Researcher: The target is an AP complex mu/sigma subunit domain-containing protein from Pleistophoridae, possibly just one domain of it: MINTIFLCNPEGEYRIKRSFTLEKIDLRSAFKTKLALRNFFRFEGKLYVVKTYKLIKIVFVVENENPFITFYYIDSLFQLLNAYFSGFSESNLIYNYEEAYYMLDSMFLDGKLIQNNRELILDNTKAFFRRKRAQKS

The starting design is a 76-residue minibinder: GISEEELERVARELAELYREYKRDMSEYYGEEAEPGMSEEDYEGLYVGARALARFRGYSQEETDRIMERVRELVNQ

Co-folded model of the target and the binder:
């Protein structure tokens, strides 16, 4: 089960955080250890699976979950975000965090993958935010 | 179907992912690195490989061939 998803900088300062439990995860404390330079580590009883994309780290904090399928979830999420923004960057997360959350919530519910059809999620996201922007005019 | 070239690339990708995982976990817990791939590790990686196969369109037979190659690469 996925406990929390973070998209953060190398120091553990997150721009996106999606928690599926009430348990608080202290990402900065985990990142202060030398273990944060790795793609897989345990901290305070949870498995952290990390992949770095330029200056952004995608972090899945999981419990009783296959580490290899988790690493795949990370890559799937990256491909989705990268496709939507035509390039994955911290500024896209800062300026378009609502789109990032929408896509995250399209993929994951209650700590489980519920959808991984990239084209479906992209089409739905574009349609939703096109309507939202039109309503603001 | 999967070409022999693509099979080798995917198998090397999974083998590298496995080696990275074992290195990270072994060093963290102070465990000695074990040669090869245990049956428990194989089963865990196979679950991940089946997920990848669904997204890349590999059959179960193609996934099994990939995993056989992964085991060979890890045991070198």
């Amino acid at each position: 089960m996925i406990n929390t998803i973070f998209l953060c900088n190398p120091e553990g300062e997150y721009r996106i955080k999606r928690s599926f439990t009430l348990e608080k995860i202290d990402l900065r404390s985990a990142f202060k250890t030398k273990l944060a330079l790795r793609n897989f580590f345990r901290f305070e009883g949870k498995l952290y699976v990390v992949k770095t994309y330029k200056l952004i780290k995608i972090v899945f904090v999981v419990e009783n979950e296959n580490p290899f399928i988790t690493f795949y979830y990370i890559d799937s999420l990256f491909q989705l975000l990268n496709a939507y923004f035509s390039g994955f960057s911290e500024s896209n997360l800062i300026y378009n965090y609502e789109e990032a959350y929408y896509m995250l919530d399209s993929m994951f519910l209650d700590g489980k993958l519920i959808q991984n059809n990239r084209e479906l999620i992209l089409d739905n996201t574009k349609a939703f935010f096109r309507r939202k922007r039109a309503q603001k005019s | 179907g999967i070409s022999e070239e693509e099979l080798e690339r995917v198998a090397r990708e999974l083998a590298e992912l496995y080696r990275e995982y074992k290195r990270d976990m072994s060093e963290y817990y102070g465990e000695e690195a074990e040669p090869g791939m245990s049956e428990e590790d194989y089963e865990g990686l196979y679950v991940g490989a089946r997920a990848l196969a669904r997204f890349r369109g590999y059959s179960q037979e193609e996934t099994d061939r990939i995993m056989e190659r992964v085991r060979e690469l890890v045991n070198q």

How does it sit?

Modeller: The structures and binding effects here are a prediction model's best guesses, with nothing measured. Two binder helices face the target. On the first, Leu17, Tyr21 and Met25 gather around the target's Phe40, with Leu17 and Tyr21 also reaching its Phe68. The binder's Glu20, Asp24 and Glu27 make polar contacts with the target loop bearing Arg38 and Asn39. On the second, Leu45, Ala51, Leu52 and Phe55 lie along the target helix carrying Phe68, Ile69 and Tyr72.

Researcher: That design is the current lead. Would Tyr21Val with Leu52Val change how it binds?

Modeller: Yes, it is predicted to bind more weakly. In the lead, Tyr21 rests against the target's Phe40, Pro67 and Phe68, and Leu52 against its Tyr72. The variant has no dependable placement, so its contacts are unknown. Valine is shorter than either residue and less comfortable in a helix, so both edits could contribute.

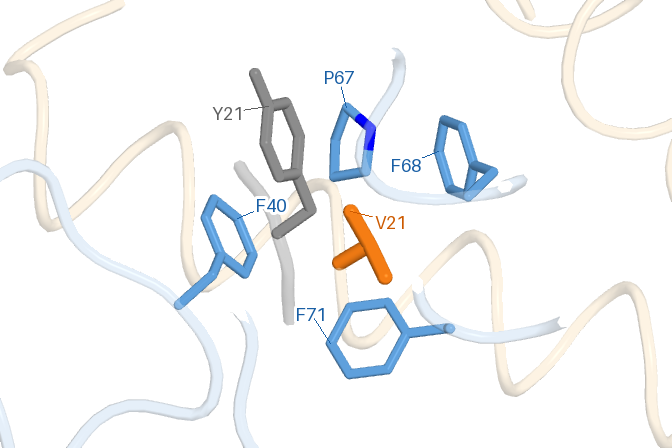
Tyr21Val beside the target's Phe40, Pro67, Phe68 and Phe71, with the old side chain gray, the new one orange and target residues blue. These views use one predicted model apiece and draw its polar contacts as dashes; the description keeps to bonds found in a majority of the models.

Researcher: Is Tyr21Lys an upgrade or a downgrade?

Modeller: A large predicted downgrade, with no clear binding position. Lysine has length, but it replaces a flat ring with a flexible, charged chain. The target's Phe40, Pro67 and Phe68 presumably offer that charge little compensation for leaving water.

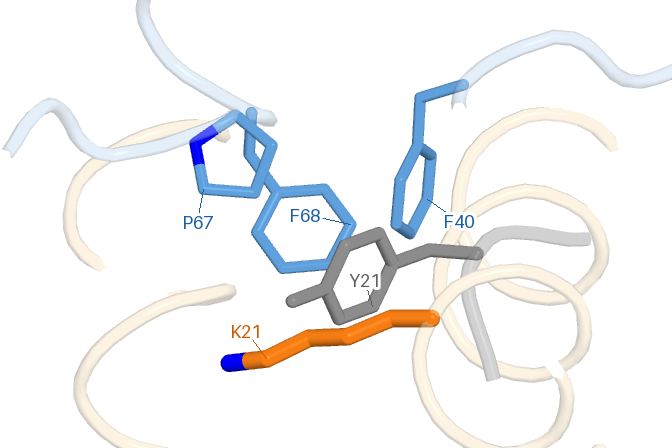
Tyr21Lys with the target's Phe40, Pro67 and Phe68.

Researcher: On the second helix, does Leu45Gln make a tighter or a looser binder?

Modeller: Much looser, the model predicts. Leu45 lies against the target's Phe68, while the glutamine variant cannot be placed with confidence. The side chains are similar in size, which suggests that this spot needs leucine's nonpolar surface.

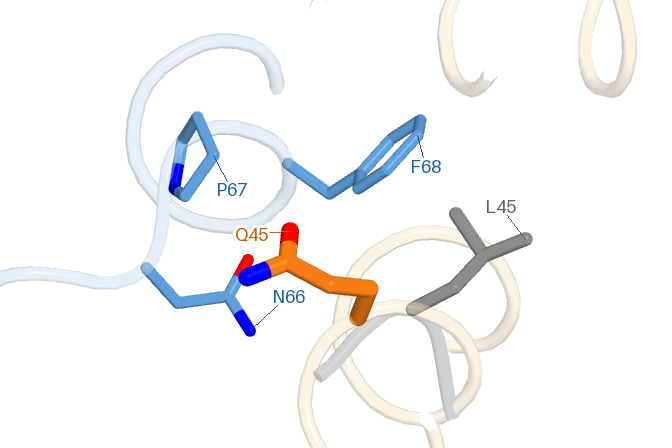
Leu45Gln near the target's Asn66, Pro67 and Phe68.

Researcher: Would Leu45Pro bind any differently from the lead?

Modeller: Yes, far more weakly in the prediction, and its position is uncertain. Proline is largely nonpolar, but it lacks leucine's reach toward the target's Phe68. It also has no backbone NH to donate a hydrogen bond, and may distort the helix.

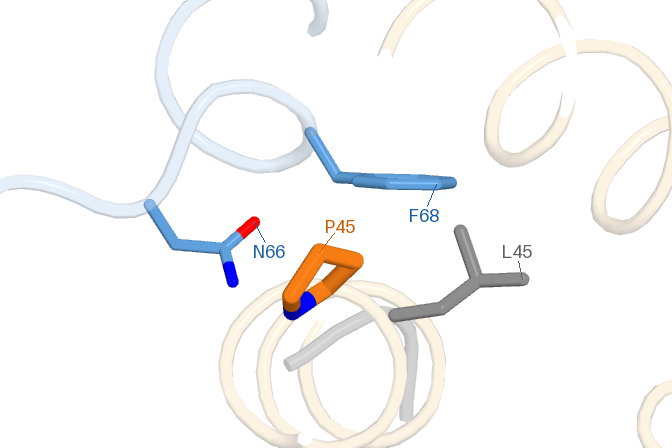
Leu45Pro near the target's Asn66 and Phe68.

Researcher: Is Gly44Trp together with Leu45Trp a step up or down?

Modeller: A long step down in predicted binding, with no reliable arrangement of the complex. The binder's Gly44 sits close enough to hydrogen-bond through its backbone to the target's Asn66, and Leu45 already meets Phe68. Adjacent tryptophans probably overcrowd this spot, though their effects cannot be separated.

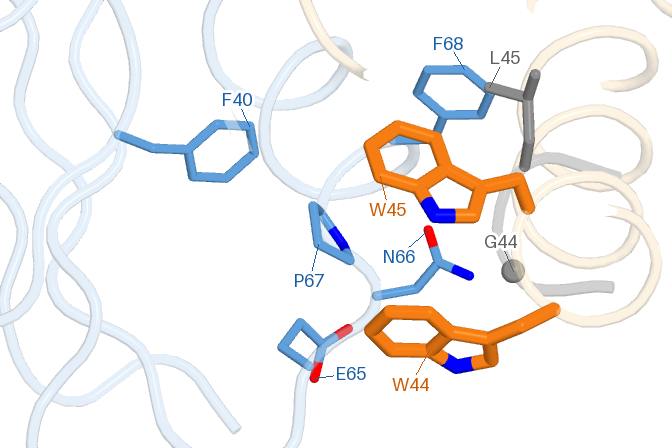
Gly44Trp and Leu45Trp with the target's Phe40, Glu65, Asn66, Pro67 and Phe68.

Researcher: Does Tyr21Gln tighten or loosen binding?

Modeller: It is expected to loosen it greatly, and the model finds no convincing fit. Glutamine is uncharged, so lysine's charge is unlikely to be the whole story at this position. Both lack the broad ring that tyrosine lays against the target's Phe40, Pro67 and Phe68.

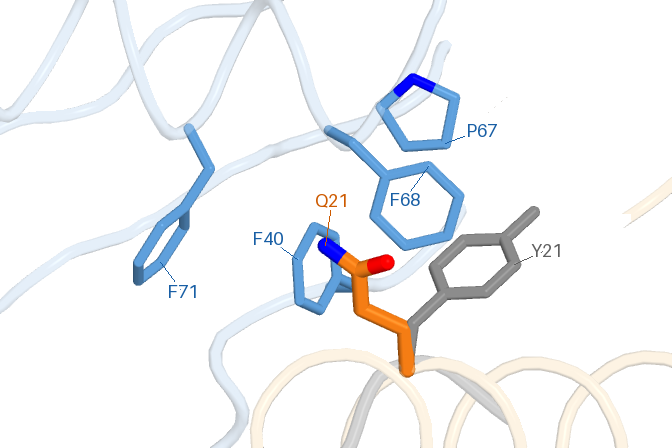
Tyr21Gln laid onto the earlier design's pose, with the target's Phe40, Pro67, Phe68 and Phe71.

Researcher: Would Tyr18Val with Phe55Ile make a difference?

Modeller: Yes, predicted binding is weaker. The binder's Tyr18 only grazes the target's Phe68, while Phe55 contacts its Tyr72 and Asn116. Both edits swap a ring for a smaller, branched side chain, which might cost interface packing or helix stability. The variant's placement is too uncertain to say, and neither edit is isolated.

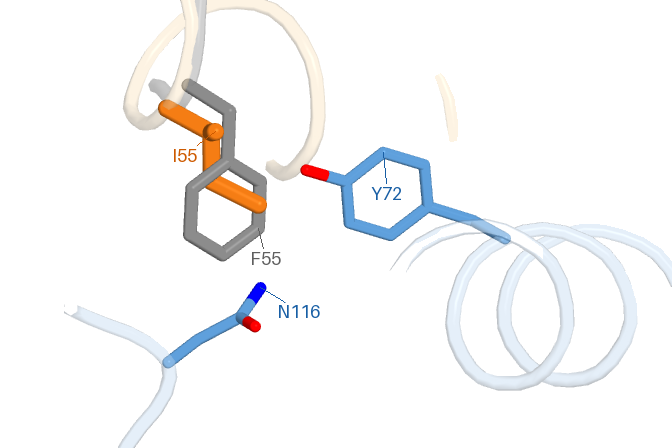
Phe55Ile in the variant laid onto the earlier design's pose, with the target's Tyr72 and Asn116.

Researcher: Is Leu17Glu an upgrade or a downgrade?

Modeller: A predicted downgrade, without a trustworthy binding position. Leu17 nestles among the target's Phe40, Phe68 and Phe71. Those rings suit a hydrocarbon side chain and would probably make poor surroundings for a carboxylate.

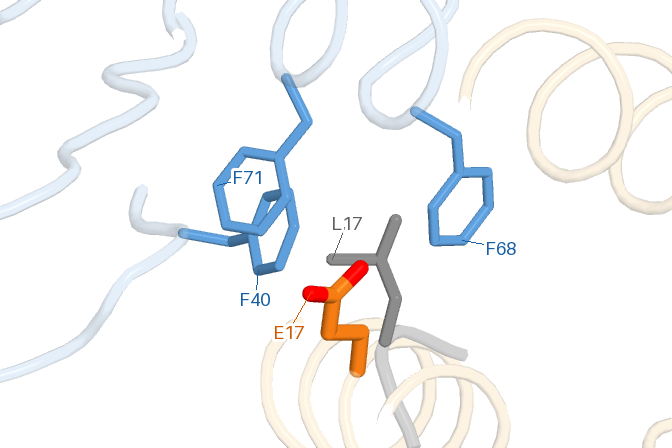
Leu17Glu with the target's Phe40, Phe68 and Phe71.

Researcher: Tighter or looser with Leu17Ser and Glu20Gly?

Modeller: Far looser, as modelled, and the binder's placement is unresolved. Serine is too small and polar to stand in for leucine among the phenylalanines. Glycine removes the side chain of Glu20, which hydrogen-bonds to the target's Asn39, and makes helices more flexible. Either or both could be responsible.

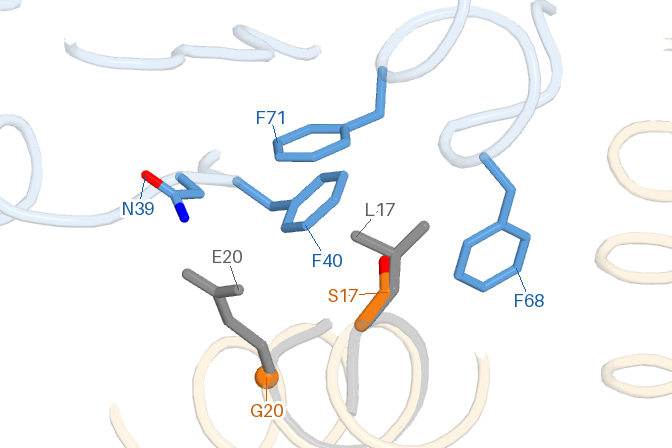
Leu17Ser and Glu20Gly laid onto the earlier design's pose, with the target's Asn39, Phe40, Phe68 and Phe71.

Researcher: Would Arg23Tyr alter binding?

Modeller: No, the predicted strength is essentially unchanged. The binder's Arg23 has no consistent target contact, whereas tyrosine leans on the target's Arg38, and the binder shifts. Its Glu13 gains a salt bridge to the target's Lys51 and contact with Phe71, and its Leu14 meets Phe68.

Meanwhile, the binder's Glu20 loses its hydrogen bond to Asn39, Asp24 loses its backbone hydrogen bond to Arg38, and Tyr21 leaves Phe68. The gains and losses seem to cancel, and the starting design remains the lead.

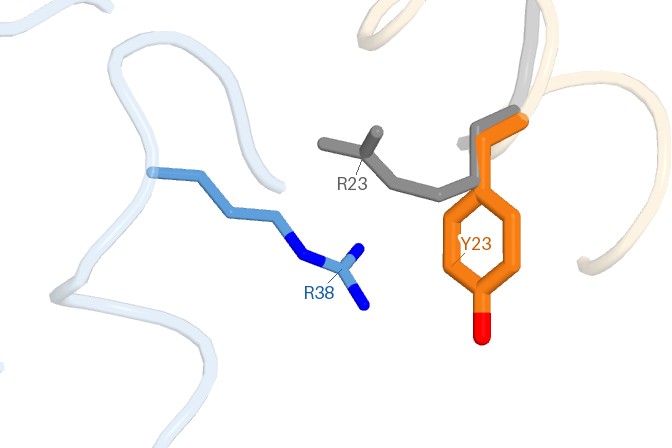
Arg23Tyr beside the target's Arg38, with the old binder laid onto the new pose.

Researcher: Is Leu17Asn a gain or a loss?

Modeller: A heavy loss in predicted binding, with no settled position on the target. Asparagine is roughly leucine's shape, but brings a polar amide to the target's Phe40, Phe68 and Phe71. Together with glutamate and serine, it suggests that position 17 needs to be hydrophobic.

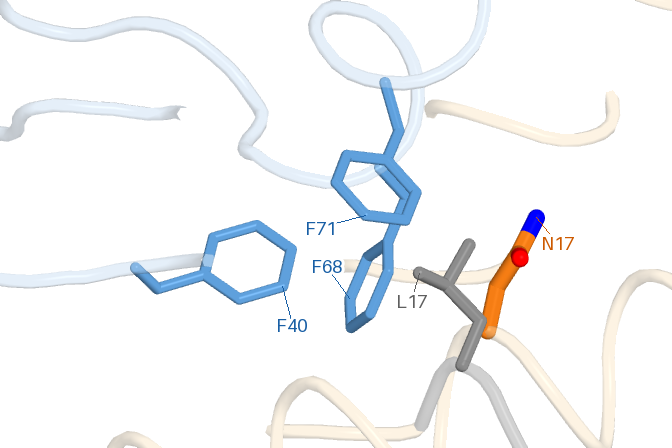
Leu17Asn with the target's Phe40, Phe68 and Phe71.

Researcher: Does Tyr21His bind more tightly or more loosely?

Modeller: Much more loosely, by prediction, and the complex is poorly defined. Histidine keeps a ring, but a smaller, more polar one. Covering the target's Phe40, Pro67 and Phe68 appears to take tyrosine's combination of size and nonpolar surface.

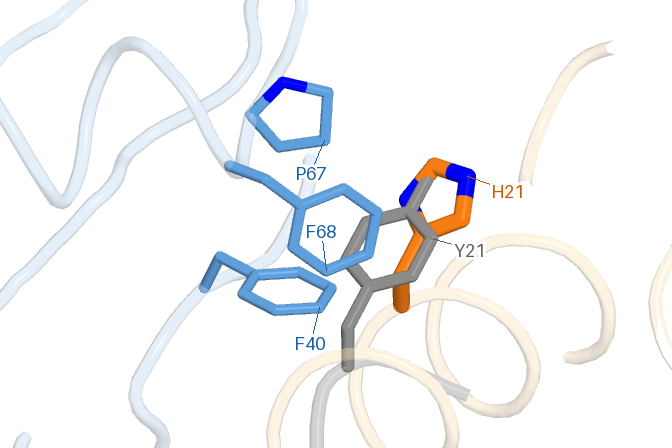
Tyr21His with the target's Phe40, Pro67 and Phe68.

Researcher: Would Gly48Ala bind any differently?

Modeller: Yes, it is predicted to bind far more strongly, and becomes the current lead. Gly48, on the second helix, only brushes the target's Asn66, Phe68 and Ile69. Alanine packs against Phe68 and Ile69, so its methyl group probably fills a small hydrophobic gap. Alanine also favors a helix more than glycine does. Elsewhere, the binder's Tyr18 settles against Phe68, while its Phe55 loses contact with Tyr72.

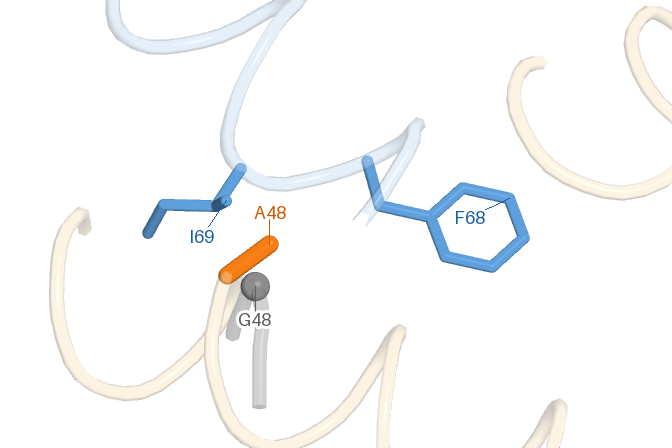
Gly48Ala with the target's Phe68 and Ile69.

Researcher: On that lead, is Tyr18Trp with Glu34Pro an upgrade or a downgrade?

Modeller: A predicted upgrade, so both edits carry forward. Tryptophan contacts the target's Phe68, as tyrosine does. Position 34 lies in a binder loop and makes no lasting target contact with either residue, though proline might stiffen the loop. The binder's Met25 gains contact with the target's Phe41, and its Tyr29 loses a hydrogen bond to Arg42. This variant alone cannot apportion the credit.

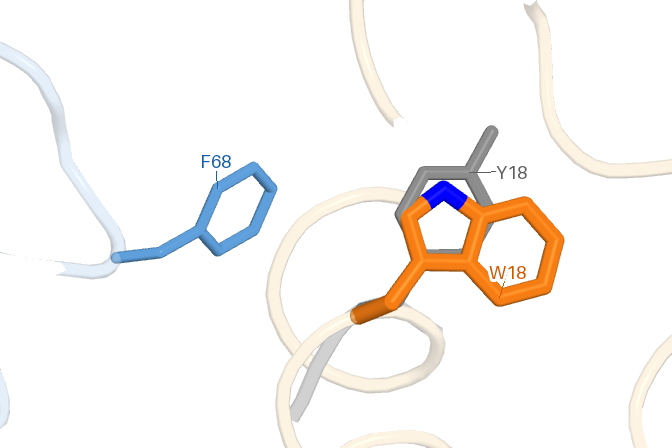
Tyr18Trp beside the target's Phe68.

Researcher: Is Phe55Trp tighter or looser than this lead?

Modeller: Tighter in the model, making it the current lead. Phe55 by now rests only on the target's Asn116. Tryptophan keeps that contact and also reaches Tyr72, Tyr73 and Leu113. Its larger ring system seems to span the surface between the target's helix and loop, outweighing the loss of packing between the binder's Glu20 and the target's Asn39.

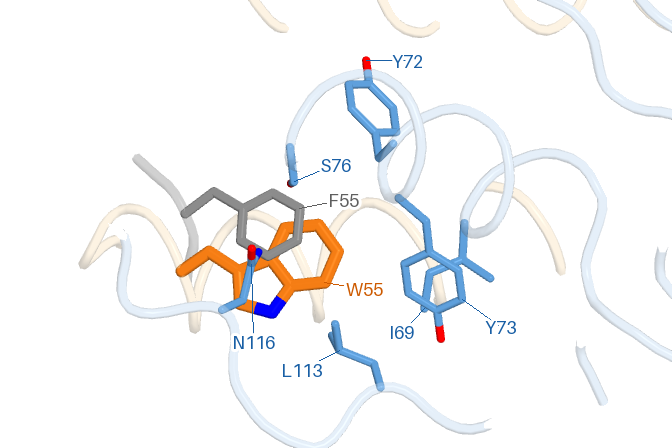
Phe55Trp with the target's Ile69, Tyr72, Tyr73, Ser76, Leu113 and Asn116.

Researcher: Would Trp18Tyr, which restores the original residue, change binding?

Modeller: Yes, it is expected to weaken it, so Trp18 stays. Pro34 is present in both designs, so tryptophan itself appears to help. The direct contacts don't explain why: in this lead Trp18 only skims the target's Phe68, while tyrosine packs against it. The binder's Met25 does lose its contact with the target's Phe41, hinting that Trp18 may help position the first helix.

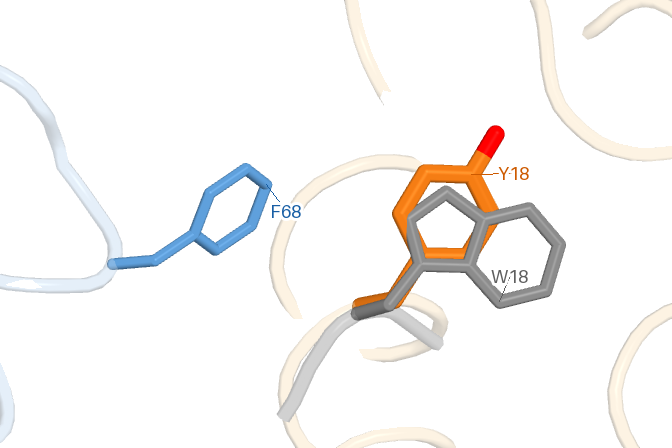
Trp18Tyr beside the target's Phe68.

Researcher: Which design comes out best overall?

Modeller: The one carrying Tyr18Trp, Glu34Pro, Gly48Ala and Phe55Trp, which has a confidently modelled interface and is predicted to bind far better than the start: GISEEELERVARELAELWREYKRDMSEYYGEEAPPGMSEEDYEGLYVAARALARWRGYSQEETDRIMERVRELVNQ

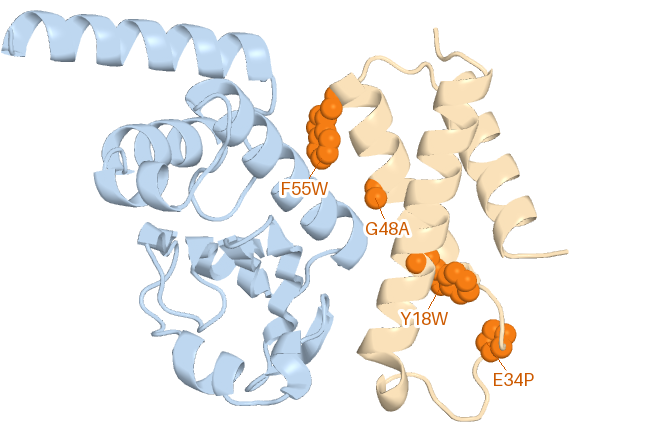
The whole final complex, with the target pale blue, the binder pale orange and side chains that differ from the start as orange spheres.

Researcher: What does this target want from a binder?

Modeller: The predictions favor close hydrophobic packing around the target's Phe40, Phe68, Ile69 and Tyr72. On the binder, that means leucine at 17 and 45, tyrosine's broad ring at 21, a small alanine at 48 and a large tryptophan at 55. Leu14, Met25, Ala51 and Leu52 extend the packing. Tryptophan is preferred at 18, perhaps indirectly, while Pro34's own contribution is unknown.

At the edge, the best design keeps hydrogen bonds from its Glu20 and Asp24 to the target's Arg38–Phe40 stretch, a salt bridge from Glu27 to Arg38, and a backbone hydrogen bond from Gly44 to Asn66, though none is tested alone.

The predictions argue against polar or charged replacements at binder positions 17, 21 and 45, proline at 45, and paired tryptophans at 44 and 45. They also disfavor trading down to smaller branched residues at 21 and 52 together, or at 18 and 55 together.